Side-chain edits in a minibinder against an acyl-CoA synthetase

The target is an acyl-CoA synthetase from a Rhodospirillaceae bacterium, possibly a single domain of it: MATIGELAKLVRSKNAGPFVMTIDIMFADQETYDTVKSSGILNRQMVSNIYNMSENQVQFFEVDNCYAFKISIPRPNFQGDIKDSDSHAGQQYAPFIEIEVPGT

The starting design is an 82-residue minibinder: SRRERLVVIAAWVLLEQVDPSEMGAFNRAIRVLKRALEAQTPEEAVRRAVDEFAEAVGLSDEERERTFREIMRQFREAEAAQ

This is the structural model for those sequences.
């Protein structure tokens, strides 16, 4: 099985203000995107479990026009918190890259 | 196709800037792009889509121009790689 990190063109996280972060997972072609989408491996519940929060705190978008998933969550530590080792949210995508995709 | 590639590139560049509450503006801008490409050049169509998006989400003139240039830059690079 292939991982999200192997299949995606880009996996990125960034801040959307001091209290929210986003993760984008983008694929180079429709076939790869459709395979990942139809597998169901990426969904709101999976995201909520990764970050130990309720599903209603997660926004999850399937953006068919550019073969992407867009995810929005509250930051685990808000920007500028003394415990925040990733003040730009640049490493928060890491849990996604090792996820194995069924049917690959 | 060349048109499909441009739509994907434009969508990706716009998606990077859209807040989750603004996905409606994103979708409208992509519809504007697809419609404009039926009769206009890539440059003209992208400009219309970026203007629609920028007005909907409140981009400054500088942000609007930067967005247009980035879409066109990526499109030209993709064409040169053919």
């Amino acid at each position: 099985m292939a991982t999200i990190g192997e299949l995606a063109k880009l996996v990125r996280s960034k801040n959307a203000g001091p209290f929210v972060m986003t993760i984008d997972i983008m694929f180079a072609d429709q076939e790869t995107y459709d395979t990942v989408k139809s597998s169901g491996i990426l969904n709101r519940q999976m995201v909520s479990n990764i970050y130990n929060m309720s599903e209603n705190q997660v926004q999850f978008f399937e953006v068919d026009n550019c073969y992407a998933f867009k995810i929005s969550i509250p930051r685990p530590n808000f920007q500028g918190d003394i415990k925040d080792s990733d003040s730009h949210a640049g490493q928060q995508y890491a849990p996604f890259i090792e996820i194995e995709v069924p049917g690959t | 196709s060349r048109r499909e590639r441009l739509v994907v590139i434009a969508a990706w560049v716009l998606l990077e800037q859209v807040d989750p509450s603004e996905m409606g503006a994103f979708n409208r801008a992509i519809r504007v792009l697809k419609r404009a490409l039926e009769a206009q050049t890539p440059e003209e169509a992208v400009r219309r889509a970026v203007d629609e998006f920028a007005e909907a989400v409140g981009l400054s003139d500088e942000e609007r121009e930067r967005t247009f240039r980035e879409i066109m830059r990526q499109f030209r690079e993709a064409e040169a790689a053919q």

The site lies mainly on the target's strands, where the hydrophobic Leu10, Met26, Phe61, Val63 and Tyr67 mix with the charged Lys9, Arg12, Lys14, Asp24 and Lys70. A target loop adds Asn65 and Cys66. The binder meets this surface with its first two helices and the loop between them.

All structures and changes in binding described here come from computation, not measurement. Each variant is made from the best design so far, called the reference, and compared with it. Edits always refer to the binder.

The first variant, L15D, is a far poorer predicted binder than the starting design. Leu15, on the binder's first helix, rests against target Val63, Cys66 and Lys70 and makes a backbone hydrogen bond with that lysine. With aspartate there, the binder cannot be placed reliably, probably because a short, charged side chain suits this largely nonpolar contact badly.

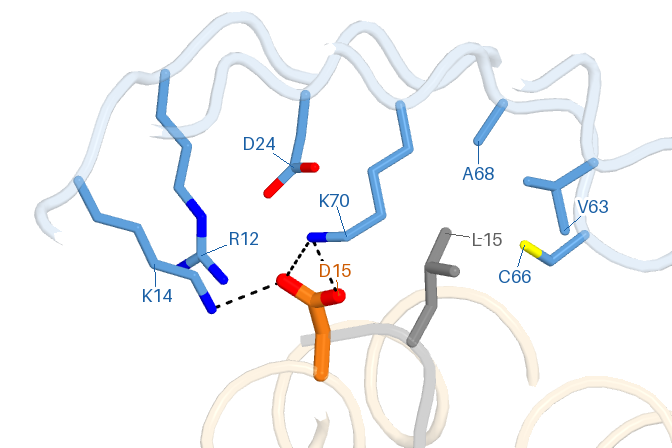
L15D, with the old side chain in gray, the new one in orange, and target residues including Val63, Cys66 and Lys70 in blue. Only one of the repeated predictions is pictured each time, with dashes for its possible hydrogen bonds; the discussion ignores those that don't recur across predictions.

A11I+M23R scores far below the reference. Binder Ala11, on the first helix, lies against target Asn65 and Cys66, while binder Met23, on the second, touches target Phe61. The variant has no well-defined binding mode. Crowding at position 11 or charge at position 23 could be responsible.

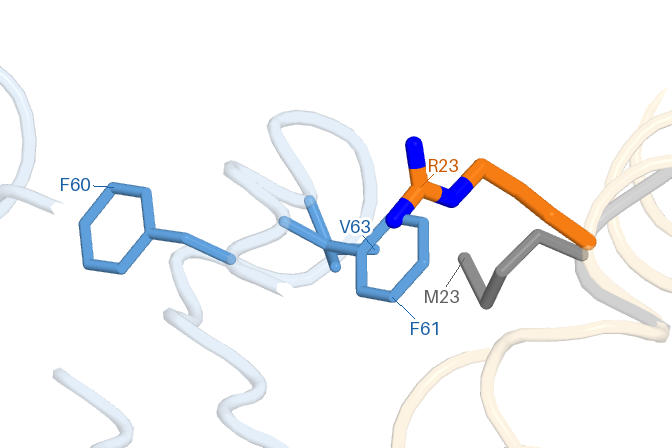
M23R near target Phe61 and Val63, with the variant laid onto the reference pose.

V8W leaves predicted binding about unchanged. On the binder's first helix, Val8 contacts target Cys66 and Tyr67. Tryptophan instead reaches target Lys9, Leu10 and Met26 and hydrogen-bonds to the backbone of Phe27. Other contacts shift too, with binder Leu15 leaving target Val63 and Cys66 for Asp24. Gains and losses appear to cancel, and valine stays.

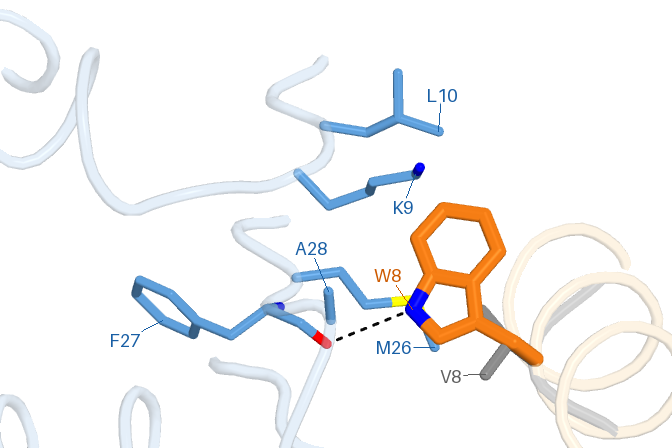
V8W beside target Lys9, Leu10, Met26 and Phe27, with the old binder laid onto the new pose.

V8D+A11T is predicted to diminish binding sharply. Both original residues lie against the target's Asn65 to Tyr67 stretch, and their replacement leaves the binder's position uncertain. The cost may come from burying a carboxylate, from fitting a branched threonine into alanine's space, or from both.

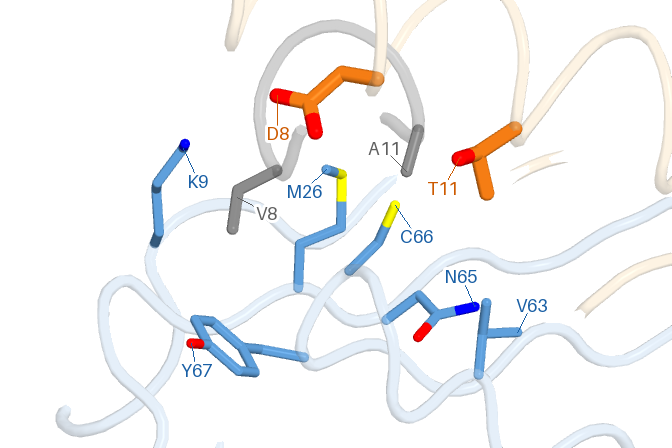
V8D+A11T near target Asn65, Cys66 and Tyr67.

W12E+M23W is a poorer predicted binder than the reference. Trp12, on the binder's first helix, covers target Leu10 and Met26, and binder Met23 meets target Phe61. The variant brings charge to one site and bulk to the other, but yields no dependable complex, and the two effects cannot be separated.

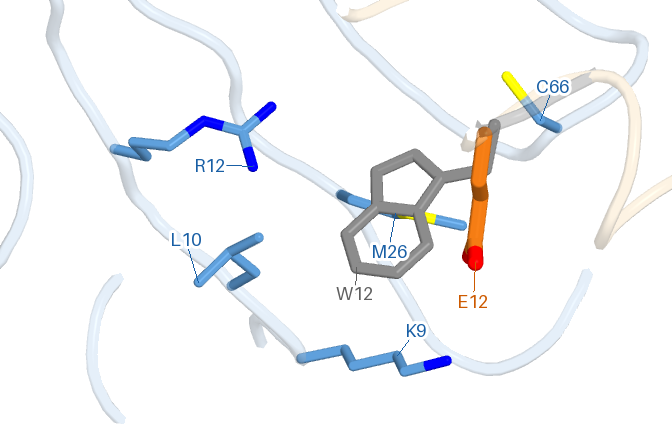
W12E near target Leu10 and Met26, with the variant laid onto the reference pose.

A11L on its own scores far below the reference. Alanine fits against target Asn65 and Cys66, whereas leucine leaves the binder without a convincing placement. The likely reason is that the helix passes too close to this target loop to admit a larger side chain, which may also bear on the earlier variants carrying A11I and A11T.

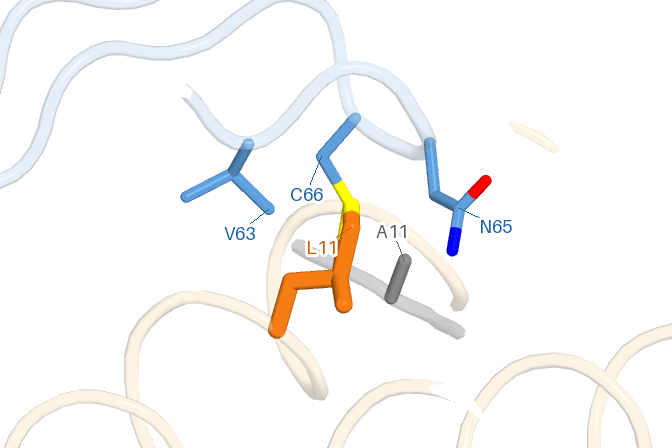
A11L beside target Val63, Asn65 and Cys66.

V18A scores about level with the reference. Val18, in the binder's loop, leans on target Lys70, while alanine engages that residue through a backbone hydrogen bond. The exchange seems even here, and the starting design remains the reference.

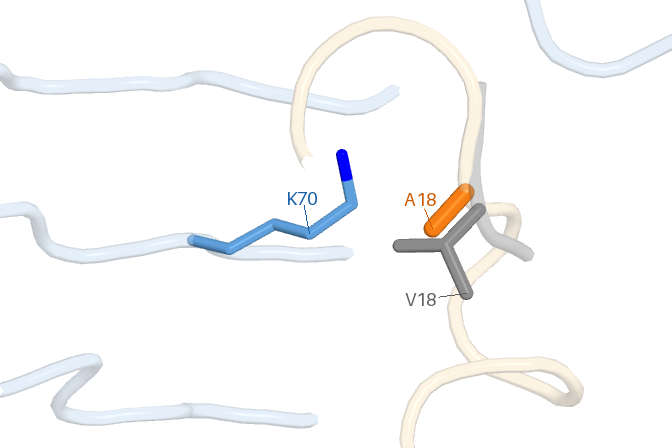
V18A beside target Lys70.

W12Q is predicted to boost binding greatly, and the variant becomes the reference. Glutamine gives up tryptophan's contact with target Leu10 but keeps Met26 and adds Cys66. It also hydrogen-bonds to target Lys9 and to the backbones of Phe27 and Cys66. An amide both donates and accepts hydrogen bonds, which plausibly suits these polar groups better than a large ring does. Elsewhere, binder Leu15 gains target Met26 and binder Gln74 bonds to target Lys9, though some contacts with target Asn65 and Phe61 lapse.

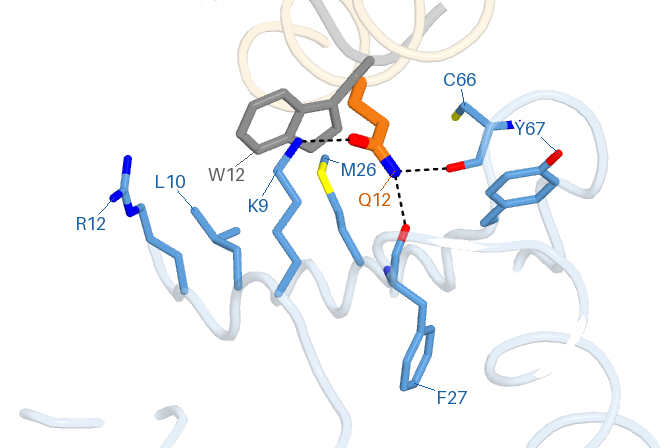
W12Q among target Lys9, Leu10, Met26, Phe27 and Cys66.

V8R gives a far poorer predicted binder than this new reference. Arginine touches target Cys66 and Tyr67 as valine does, but the bond from binder Gln74 to target Lys9 disappears. A positive charge near that lysine may be unfavorable, as may partial burial of the charge.

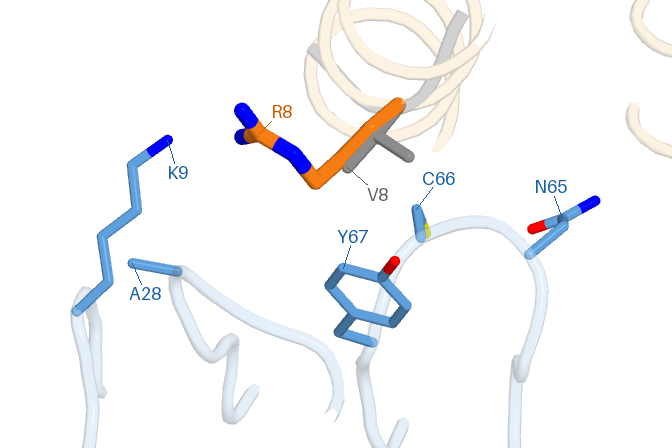
V8R near target Lys9, Cys66 and Tyr67.

V18A, now made alongside Gln12, scores above the reference and is carried forward. Alanine keeps the backbone hydrogen bond to target Lys70 and sheds valine's packing there. Binder Pro20 gains target Thr22, and binder Met23 regains target Phe61, suggesting that the smaller residue lets the loop settle. An edit that is neutral in one background can thus help in another.

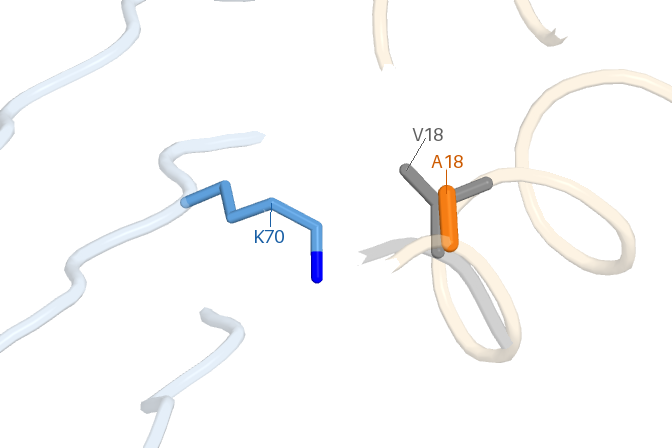
V18A and target Lys70.

Q12I+P20A scores far below the reference. Isoleucine cannot make the side-chain hydrogen bonds of binder Gln12, and alanine replaces a loop proline that contacts target Thr22, Phe61 and Ser72. No trustworthy bound arrangement emerges. Loss of the amide is a plausible cause, although this pair does not isolate it.

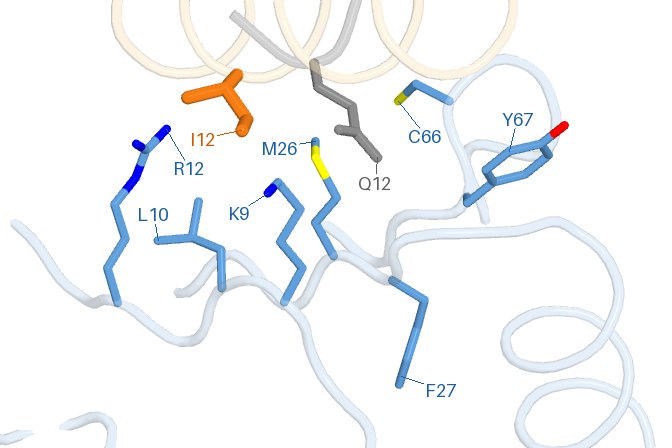
Q12I among target Lys9, Met26, Phe27 and Cys66.

A18E is predicted to diminish binding greatly. Despite its complementary charge, glutamate only grazes target Lys70, and the backbone hydrogen bond is lost. Binder Leu15 also parts from target Cys66, and binder Pro20 from target Phe61, so the long, charged side chain seems to unsettle the loop and its neighbors.

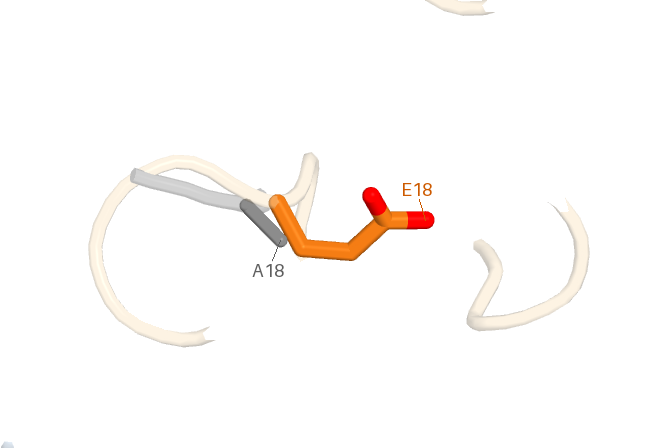
A18E, with no target residue near enough to be drawn.

E16L+P20A is a better predicted binder and becomes the reference. Glu16, on the binder's first helix, forms a salt bridge with target Arg12. Leucine trades this for contact with target Leu10, Asp24 and Met26, while keeping the backbone hydrogen bond to Lys14. Binder Ala20 retains only target Phe61 among proline's partners, and binder Gln74 loses its bond to target Lys9. The new hydrophobic packing may outweigh these losses, but the gain belongs to the two edits together.

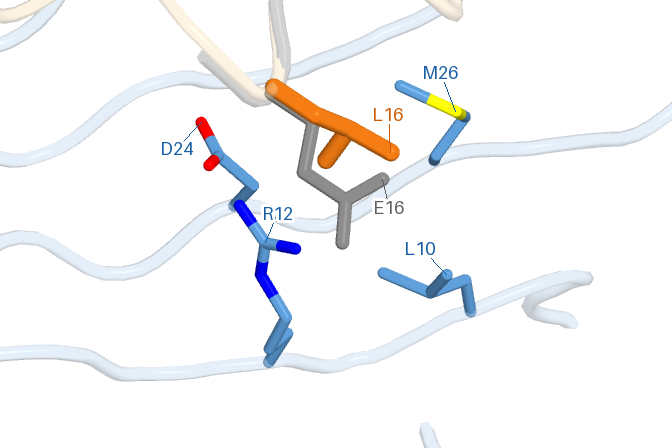
E16L beside target Leu10, Arg12, Asp24 and Met26.

R35E makes no appreciable difference to predicted binding and is not kept. Neither side chain at this position on the binder's second helix has a lasting contact with the target, which probably explains why the charge reversal is tolerated.

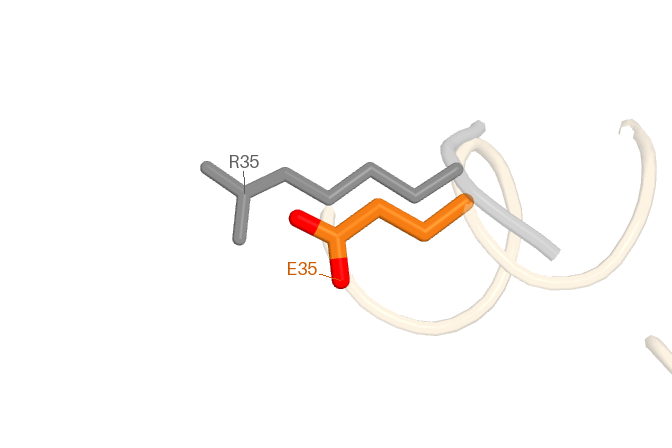
R35E, with no target residue within drawing range.

F26Y scores about the same as the reference. Both rings, on the binder's second helix, rest on target Val63, and tyrosine adds a hydrogen bond to target Asn65. That bond may only repay the cost of taking the hydroxyl out of water. Phenylalanine stays.

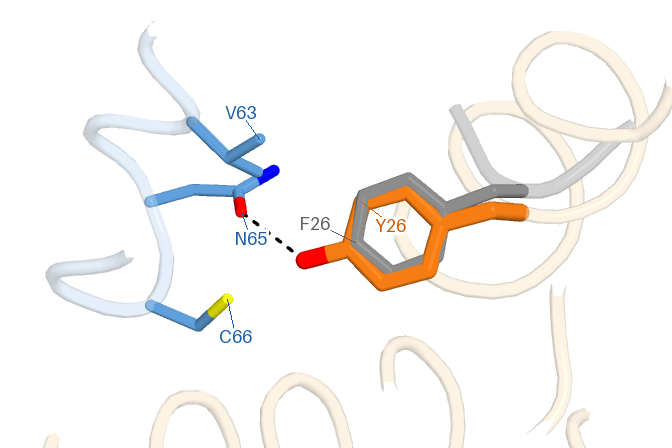
F26Y near target Val63, Asn65 and Cys66.

A11I+Q74Y is a far poorer predicted binder than the reference. Isoleucine touches target Asn65 as well as alanine's partner, Cys66. On the binder's fourth helix, Gln74 only brushes target Lys9, and tyrosine finds no consistent partner. These contacts do not explain the drop, though crowding at position 11 would agree with A11L.

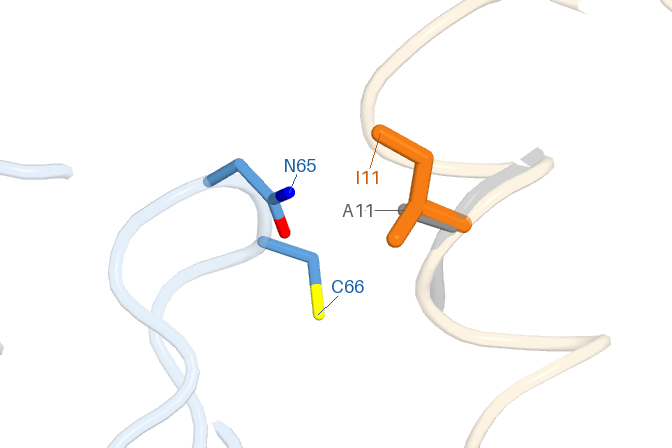
A11I beside target Asn65 and Cys66.

The best design of the series carries W12Q+E16L+V18A+P20A, scores far above the start and has a confidently predicted interface: SRRERLVVIAAQVLLLQADASEMGAFNRAIRVLKRALEAQTPEEAVRRAVDEFAEAVGLSDEERERTFREIMRQFREAEAAQ

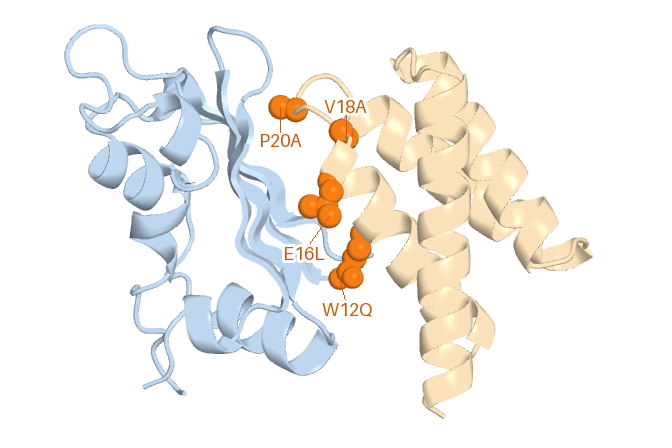
The final complex, with the target in pale blue, the binder in pale orange and the side chains that differ from the start as orange spheres.

Against this target, the predictions favor an interface carried by the binder's first helix. Position 12 is best served by glutamine, whose amide bonds to target Lys9 and the backbones of Phe27 and Cys66. Position 15 favors leucine against target Val63, Cys66 and Lys70, and position 11 a small alanine beside target Cys66. Leucine at 16, facing target Leu10 and Met26, is favored in combination with alanine at 20. In the binder's loop, alanine at 18 preserves the backbone bond to target Lys70. On its second helix, Met23 and either phenylalanine or tyrosine at 26 cover the target's Phe61 and Val63 patch.

The predictions argue against larger residues at binder position 11, against the charged residues tried at 8, 15 and 18, and, less directly, against giving up the amide at 12. Although the site is rich in lysine and arginine, they favor close fit and well-placed neutral hydrogen bonds over added negative charge.